Scientist: The target is a bacterial DM2 domain-containing protein.

Target sequence: MAKATAKETPTKKAEAPAPKKAAKPAPKKAAQKTSGKTPDGKANSGIMAPLNVSADLAKIVGKEPLPRTQIIKKIWDYIKANDLQDKENRRMINADKDLKVVFDGKDQVSMFELAKVVNNHVKK

Starting minibinder: GISPREMRRILREFRRFMRRYIHKIPGLIDSYSPREQKMIMFILFMMENGIELSQSSKEALWDRITQ

This is the structural model for those sequences.
């Protein structure tokens, strides 16, 4: 017969303040979390309603549900960080490997087409 | 294409949409040039309103938005 006496030692607080470096400017995603807390509207109405993203789009914007405002902003952040705007026609976006999947295999889409292709990769 | 009257109507709706929502997108104004702000907002406008315009009409609208 096994008699387990789990007298756990009282634990100290794990004060792991760790990195309070200024390198956390975007850390307060709490600001993003308030997107669903707008008391005036319902969380799932209008452009502030969180949307689920496809696995392919999640590689660019993350897996968490996001309002389309944030989805488009994060896609644009990615485009700018990777310099994907066409040099000769700034309205065109040249896909890298991961973005090409979101573009349904196209190497290039216009900004005007972007709205449609992103809509194919989000769902409520 | 769209008529000049309809063009002006859509432009007014877009400007209203910008005023209503541009400040509700964290970091948009501070992170992007005015042209990029308009570009992001125009993409959102098309997503939200389901505008079924030809490519040339979208280009003409954009030309008017950016002068």
């Amino acid at each position: 017969m096994a008699k387990a006496t789990a007298k756990e030692t009282p634990t100290k607080k794990a004060e792991a303040p760790a990195p309070k470096k200024a390198a956390k400017p975007a850390p307060k995603k709490a600001a993003q979390k308030t997107s669903g807390k707008t008391p005036d509207g319902k969380a799932n109405s209008g452009i502030m309603a969180p949307l689920n993203v496809s696995a392919d789009l999640a590689k660019i914007v993350g897996k968490e549900p996001l309002p389309r405002t944030q989805i488009i902003k994060k896609i644009w952040d990615y485009i700018k960080a990777n310099d994907l705007q066409d040099k000769e026609n700034r309205r065109m976006i040249n896909a890298d490997k991961d973005l090409k999947v979101v573009f349904d295999g196209k190497d290039q889409v216009s900004m005007f087409e972007l709205a449609k292709v992103v809509n194919n990769h989000v769902k409520k | 294409g769209i008529s000049p009257r309809e063009m002006r109507r859509i432009l007014r709706e877009f400007r209203r949409f910008m005023r209503r929502y541009i400040h509700k997108i964290p970091g948009l104004i501070d992170s992007y040039s005015p042209r990029e702000q308009k570009m992001i907002m125009f993409i959102l406008f098309m997503m939200e309103n389901g505008i079924e315009l030809s490519q040339s009409s979208k280009e003409a609208l954009w030309d008017r938005i950016t002068q």

All structures and binding changes here are computed predictions, unconfirmed by measurement.

What does Y32I do to the binder?

Colleague: It gives a predicted loss. Y32 sits in a binder loop, where it lies against the target's K73 and W76 and hydrogen-bonds to both the side chain and backbone of D77. Isoleucine only grazes W76. It probably lacks the reach to cover this target helix, and it has no hydroxyl for the hydrogen bonds. The starting design remains the baseline.

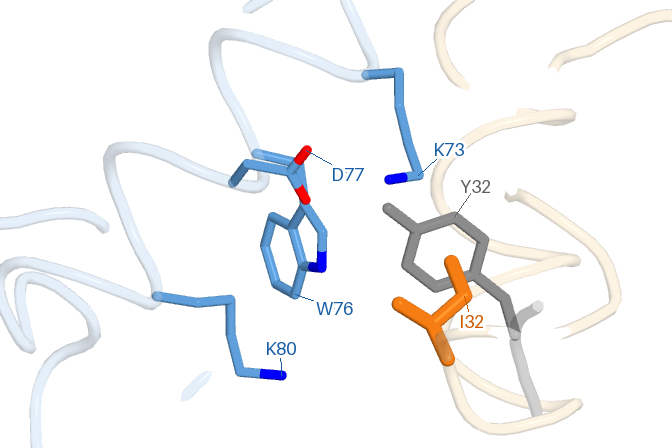
Binder swap Y32I, with the old side chain in gray, the new one in orange, and target residues K73, W76, D77 and K80 in blue. Dashes in these pictures mark polar contacts in a single prediction; a bond that most other predictions lack is treated as absent in the text.

Scientist: How about I25V/E36I?

Colleague: That mutant is predicted to bind worse. In the binder's first helix, V25 keeps the contact with target T69 and adds K73. In the second helix, I36 still touches target K80 but cannot form the salt bridge that glutamate makes. Losing that charge pair is a plausible cause, though the two swaps aren't separated.

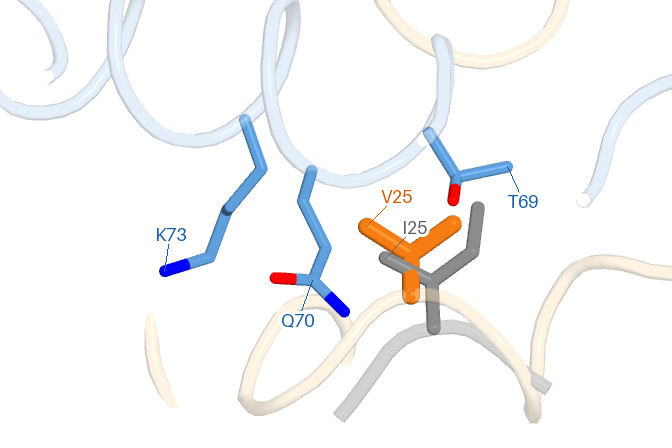
Binder swap I25V with target residues T69, Q70 and K73.

Scientist: And E59A/W62M, in the third helix?

Colleague: Expect a weaker binder. E59 rests against target F112, whereas alanine only brushes F112 and R91. W62 covers the target's R91, M111 and F112, and methionine gives up M111. Binder M46 also loses target A115. Both replacements are smaller, so together they may leave this patch less well covered.

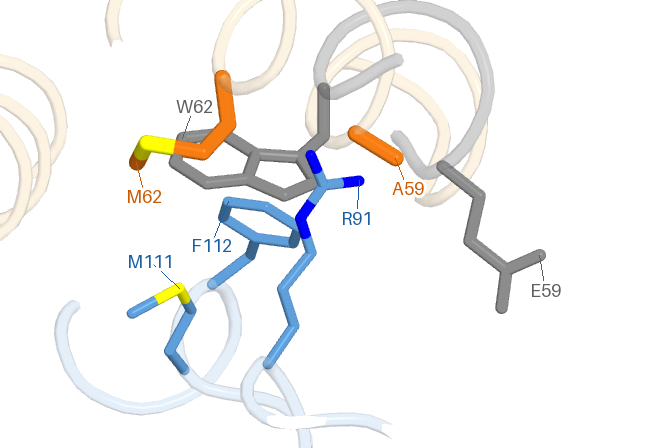
Binder swaps E59A/W62M with target residues R91, M111 and F112.

Scientist: What happens with I40L?

Colleague: Predicted binding is about the same. On the second helix, leucine keeps target W76 and also reaches I72. Nearby, the backbone of binder P26 gains a hydrogen bond to target K73, and binder E36 gains one to W76, while Y32 loses its bond to the D77 backbone. The site seems to accept either branched hydrophobic side chain, and the baseline keeps I40.

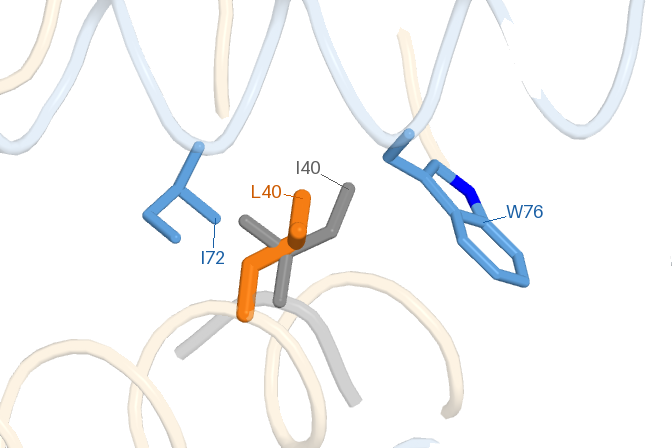
Binder swap I40L beside target residues I72 and W76.

Scientist: What about I22R/S33D?

Colleague: This is a predicted gain, and both swaps enter the baseline. Neither position 22 in the first helix nor position 33 in the loop has a steady target contact, before or after. The surrounding contacts change just as they do with I40L, which brings no predicted benefit, so they don't explain the result.

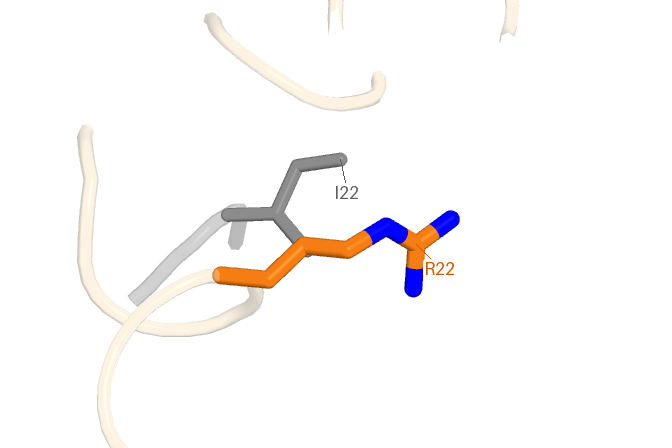
Binder swap I22R, with no target residue near enough to be drawn.

Scientist: From that baseline, how does L28N/M39F fare?

Colleague: It is expected to be a weaker binder. L28, in the first helix, only skims target K73, and asparagine is similarly marginal against Q70 and K73. F39, in the second helix, keeps target W76 and M111 and adds L114. However, binder I25 loses T69, P26 loses its bond to K73, and M46 loses F112. The rigid ring might disturb the neighbouring fit, but either swap could be responsible.

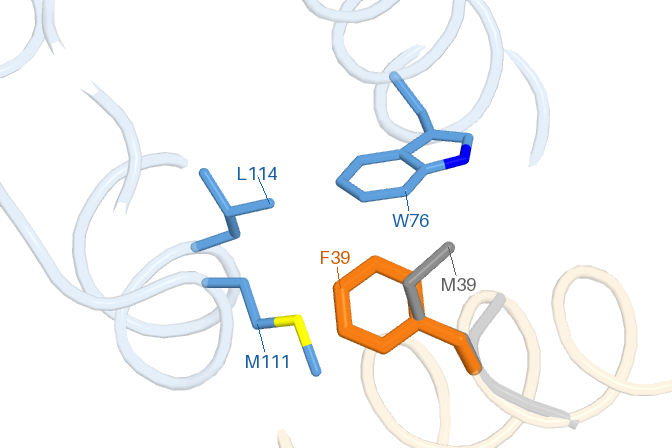
M39F with target residues W76, M111 and L114, the old binder overlaid on the new pose.

Scientist: What does Y32E do?

Colleague: It brings a large predicted loss. Tyrosine lies against the target's K73, W76 and D77 and hydrogen-bonds to D77, while glutamate holds no lasting contact. It removes the ring and may also be repelled by D77. Taken with Y32I, this suggests that the pose benefits from an aromatic surface paired with a hydrogen-bond donor.

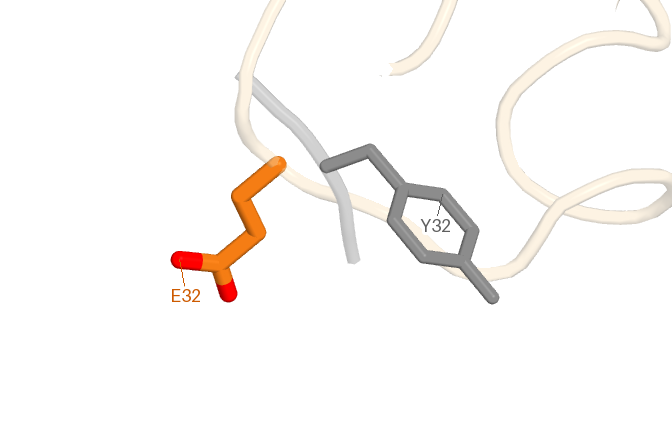
Y32E, with the old binder overlaid on the new pose and no target residue close enough to show.

Scientist: And M39L?

Colleague: The mutant is predicted to bind better, so L39 joins the baseline. Leucine touches the same target residues as methionine, W76 and M111, and binder E36 gains packing against target K80. Leucine favors helices and has less flexibility to lose on binding, which may suit this hydrophobic patch.

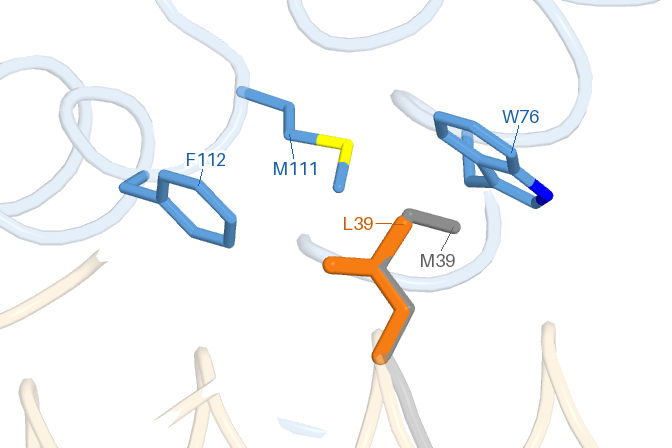
M39L with target residues W76, M111 and F112, the old binder superimposed on the new pose.

Scientist: How does F45Y/W62Y compare?

Colleague: It comes out as a predicted loss. Position 45, in the binder's second helix, makes no stable contact with either ring. At 62, tyrosine keeps target F112 but loses M111. That points toward the smaller ring at 62, although this pair alone can't establish it.

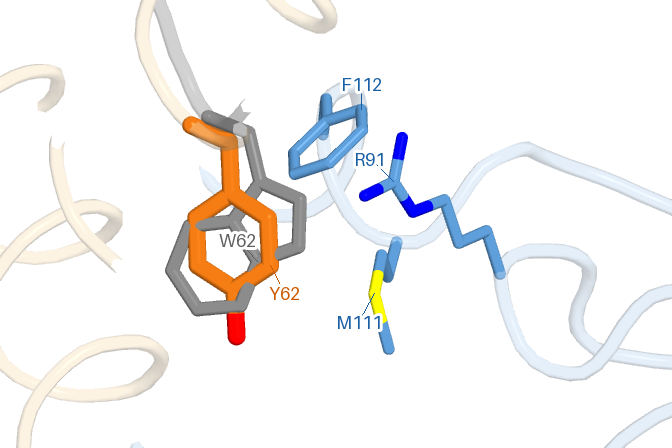
Binder swap W62Y with target residues R91, M111 and F112.

Scientist: Then what about W62Y alone?

Colleague: It too is predicted to bind worse, so F45Y isn't needed for a loss. Tyrosine contacts the target's R91 and F112 and again misses M111. Tryptophan's fused rings probably cover the neighbouring M111 and F112 more fully. W62 stays.

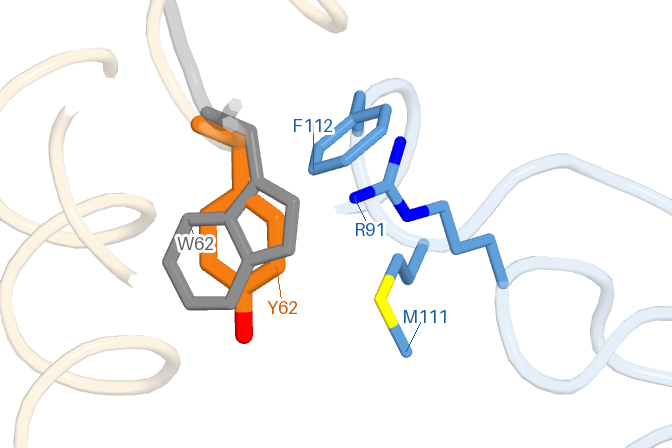
The single swap W62Y beside target residues R91, M111 and F112.

Scientist: What is the effect of Y21N?

Colleague: A weaker binder is expected. Y21, in the first helix, rests on I47 in a target loop. Asparagine still touches I47, but a small polar amide is probably a poorer partner for isoleucine than a broad ring. Binder I40 also loses its contact with target I72.

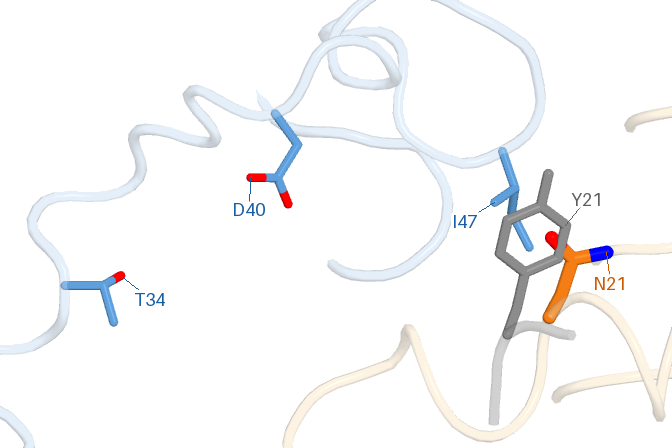
Binder swap Y21N with target residues T34, D40 and I47.

Scientist: And G27Q/M47Y?

Colleague: That pair gives a predicted gain and becomes part of the baseline. Binder M47, in the second helix, contacts the target's R68, I72, A115, V118 and N119. Tyrosine gives up I72 and V118, adds K116 and hydrogen-bonds to N119. In the first helix, G27 hardly reaches target K73, whereas Q27 makes a backbone hydrogen bond to Q70.

The pose also shifts. Binder L28 settles against target I47 and M48 and bonds through its backbone to T69, while F17, I25 and P26 lose their respective contacts with I47, T69 and K73. The benefit may come from this whole rearrangement, and neither swap can take sole credit.

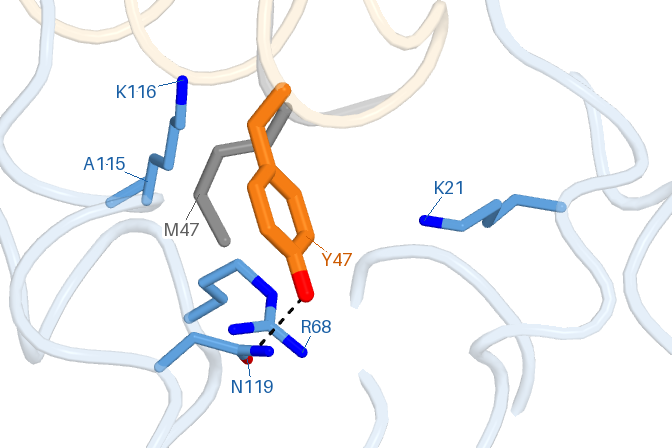
M47Y with target residues K21, R68, A115, K116 and N119, the old binder overlaid on the new pose.

Scientist: What does Y47M/W62Y do from there?

Colleague: It is predicted to bind far worse. Methionine recovers target I72 and V118 but loses K116 and the hydrogen bond to N119. Y62 keeps M111 and F112 this time and adds R91. The pose moves, and binder Q27 loses its bond to Q70 while L28 loses target I47 and its bond to T69. Removing Y47 may undo the new arrangement, though W62Y is unfavorable on the earlier baseline and could contribute.

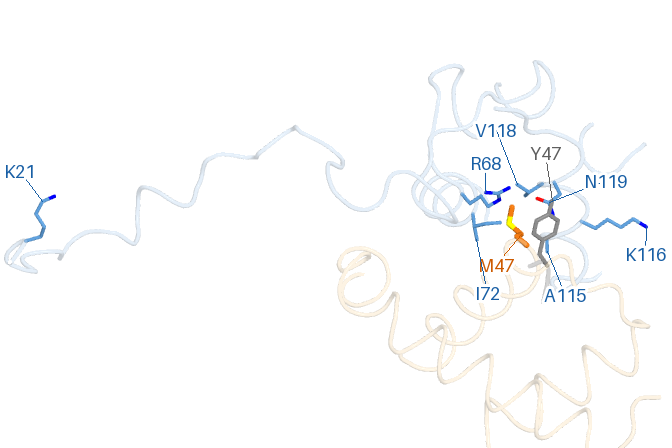
Binder swap Y47M with target residues including R68, I72, A115, K116 and N119.

Scientist: How about Y21D/L53T?

Colleague: The predicted loss is large. Aspartate at 21 loses target I47 altogether, while loop position 53 has no steady contact either way. The binder shifts, and its L28 comes away from target I47 and M48. As with Y21N, a short polar side chain seems ill suited here, though L53T might also affect the binder's own fold.

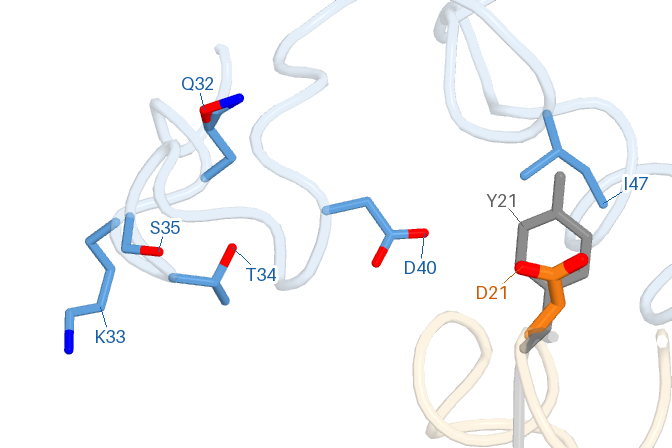
Binder swap Y21D with target residues Q32, K33, T34, S35, D40 and I47.

Scientist: What happens with R16L/Q27K?

Colleague: Predicted binding is essentially unchanged, and the baseline stands. Position 16, in the first helix, doesn't engage the target with either residue. The pose shifts, yet K27 keeps the hydrogen bond to target Q70. That bond uses the binder's backbone, which may be why the side chain can vary.

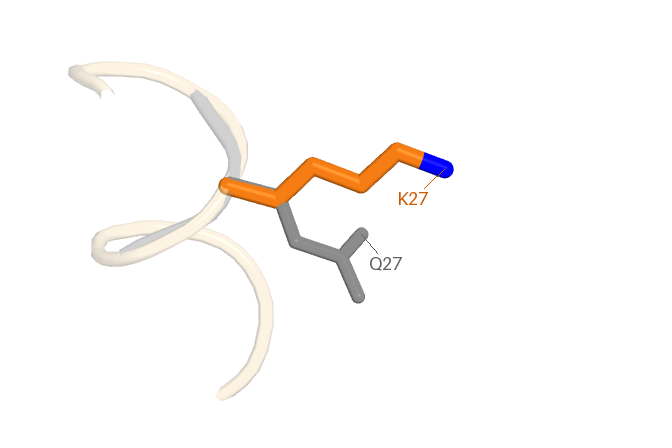
Q27K, with the old binder superimposed on the new pose and no target residue near enough to draw.

Scientist: And L28E?

Colleague: It is expected to be a much weaker binder. Leucine nestles against the target's I47, M48 and T69, with backbone hydrogen bonds to T69 and Q70. Glutamate touches M48 and Q70 and keeps the Q70 bond, but loses I47 and T69. As the pose moves, binder Q27 and D30 lose their contacts with Q70, and S31 loses K73. A charge is probably costly to bury in this hydrophobic patch.

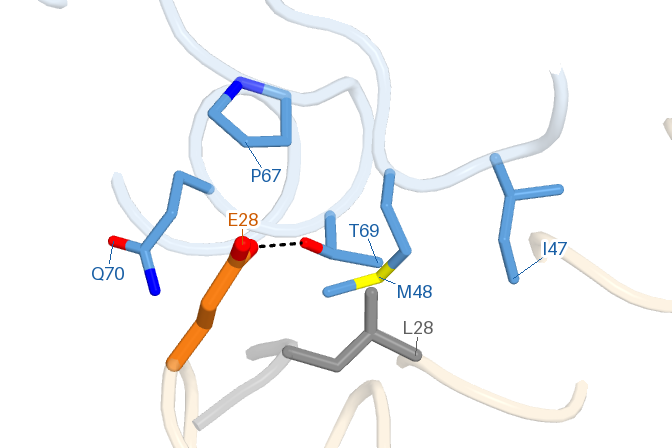
Binder swap L28E with target residues I47, M48, P67, T69 and Q70.

Scientist: What does E13Q do?

Colleague: It makes no appreciable difference to predicted binding and isn't carried forward. Neither glutamate nor glutamine at this first-helix position contacts the target consistently, so the charge appears to matter little.

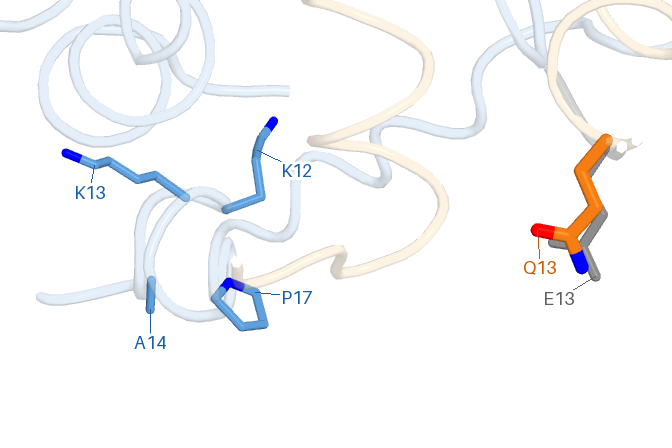
Binder swap E13Q with target residues K12, K13, A14 and P17.

Scientist: How does F45Y/Y47M fare?

Colleague: It shows a large predicted loss. Position 45 again has no steady contact. Methionine at 47 trades target K116 and the N119 hydrogen bond for I72 and V118. The pose shifts, with binder L28 leaving target I47 and M48, and Q27 losing its bond to Q70. Both mutants containing Y47M behave similarly, suggesting that Y47 supports this pose, although each carries a second swap.

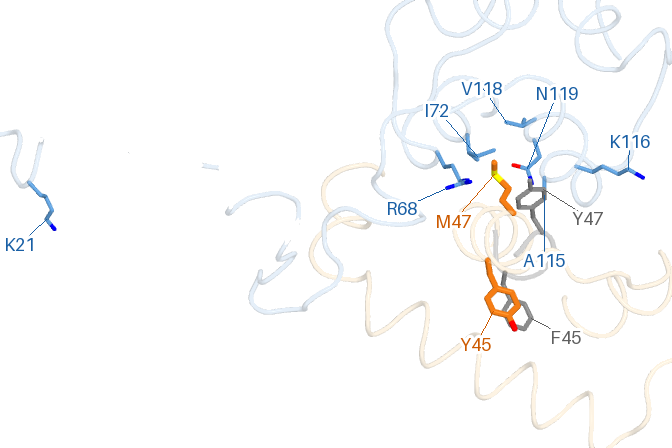
Binder swaps F45Y/Y47M with target residues including R68, I72, K116, V118 and N119.

Scientist: Which design is best overall?

Colleague: The one carrying I22R/G27Q/S33D/M39L/M47Y. It is predicted to bind far better than the start, and its interface is modelled with confidence.

Final sequence: GISPREMRRILREFRRFMRRYRHKIPQLIDSYDPREQKLIMFILFMYENGIELSQSSKEALWDRITQ

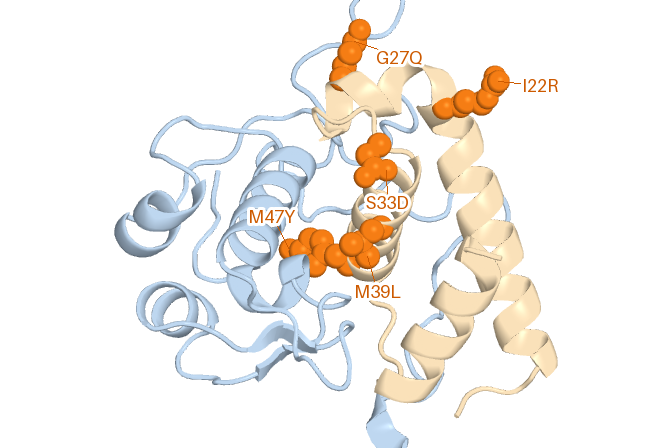
The whole final complex, with the target in pale blue, the binder in pale orange, and side chains that differ from the start as orange spheres.

Scientist: So what does this target want from a binder?

Colleague: The predictions favor a hydrophobic face on the binder's second helix, where L39, I40, F42, I43, L44 and M46 cover a target surface that includes T69, I72, W76, M111 and F112. Leucine is preferred to methionine at 39, and either isoleucine or leucine serves at 40. At 47, they appear to favor tyrosine, which can both pack and hydrogen-bond to target N119.

On either side, they favor sizeable nonpolar surfaces: binder Y21 and L28 against target I47, with L28 also on M48, and binder W62 across M111 and F112. Salt bridges surround these, linking binder E36 to target K73 and K80, E52 to K116, K58 to E113, and D63 to R91. Tyrosine is favored at binder position 32 in the earlier pose, though it is not a steady contact in the final one.

The changes to avoid, by these predictions, are short polar residues at 21, a negative charge at 28 or 32, smaller side chains at 62, and probably removing the charge at 36 or returning to methionine at 47.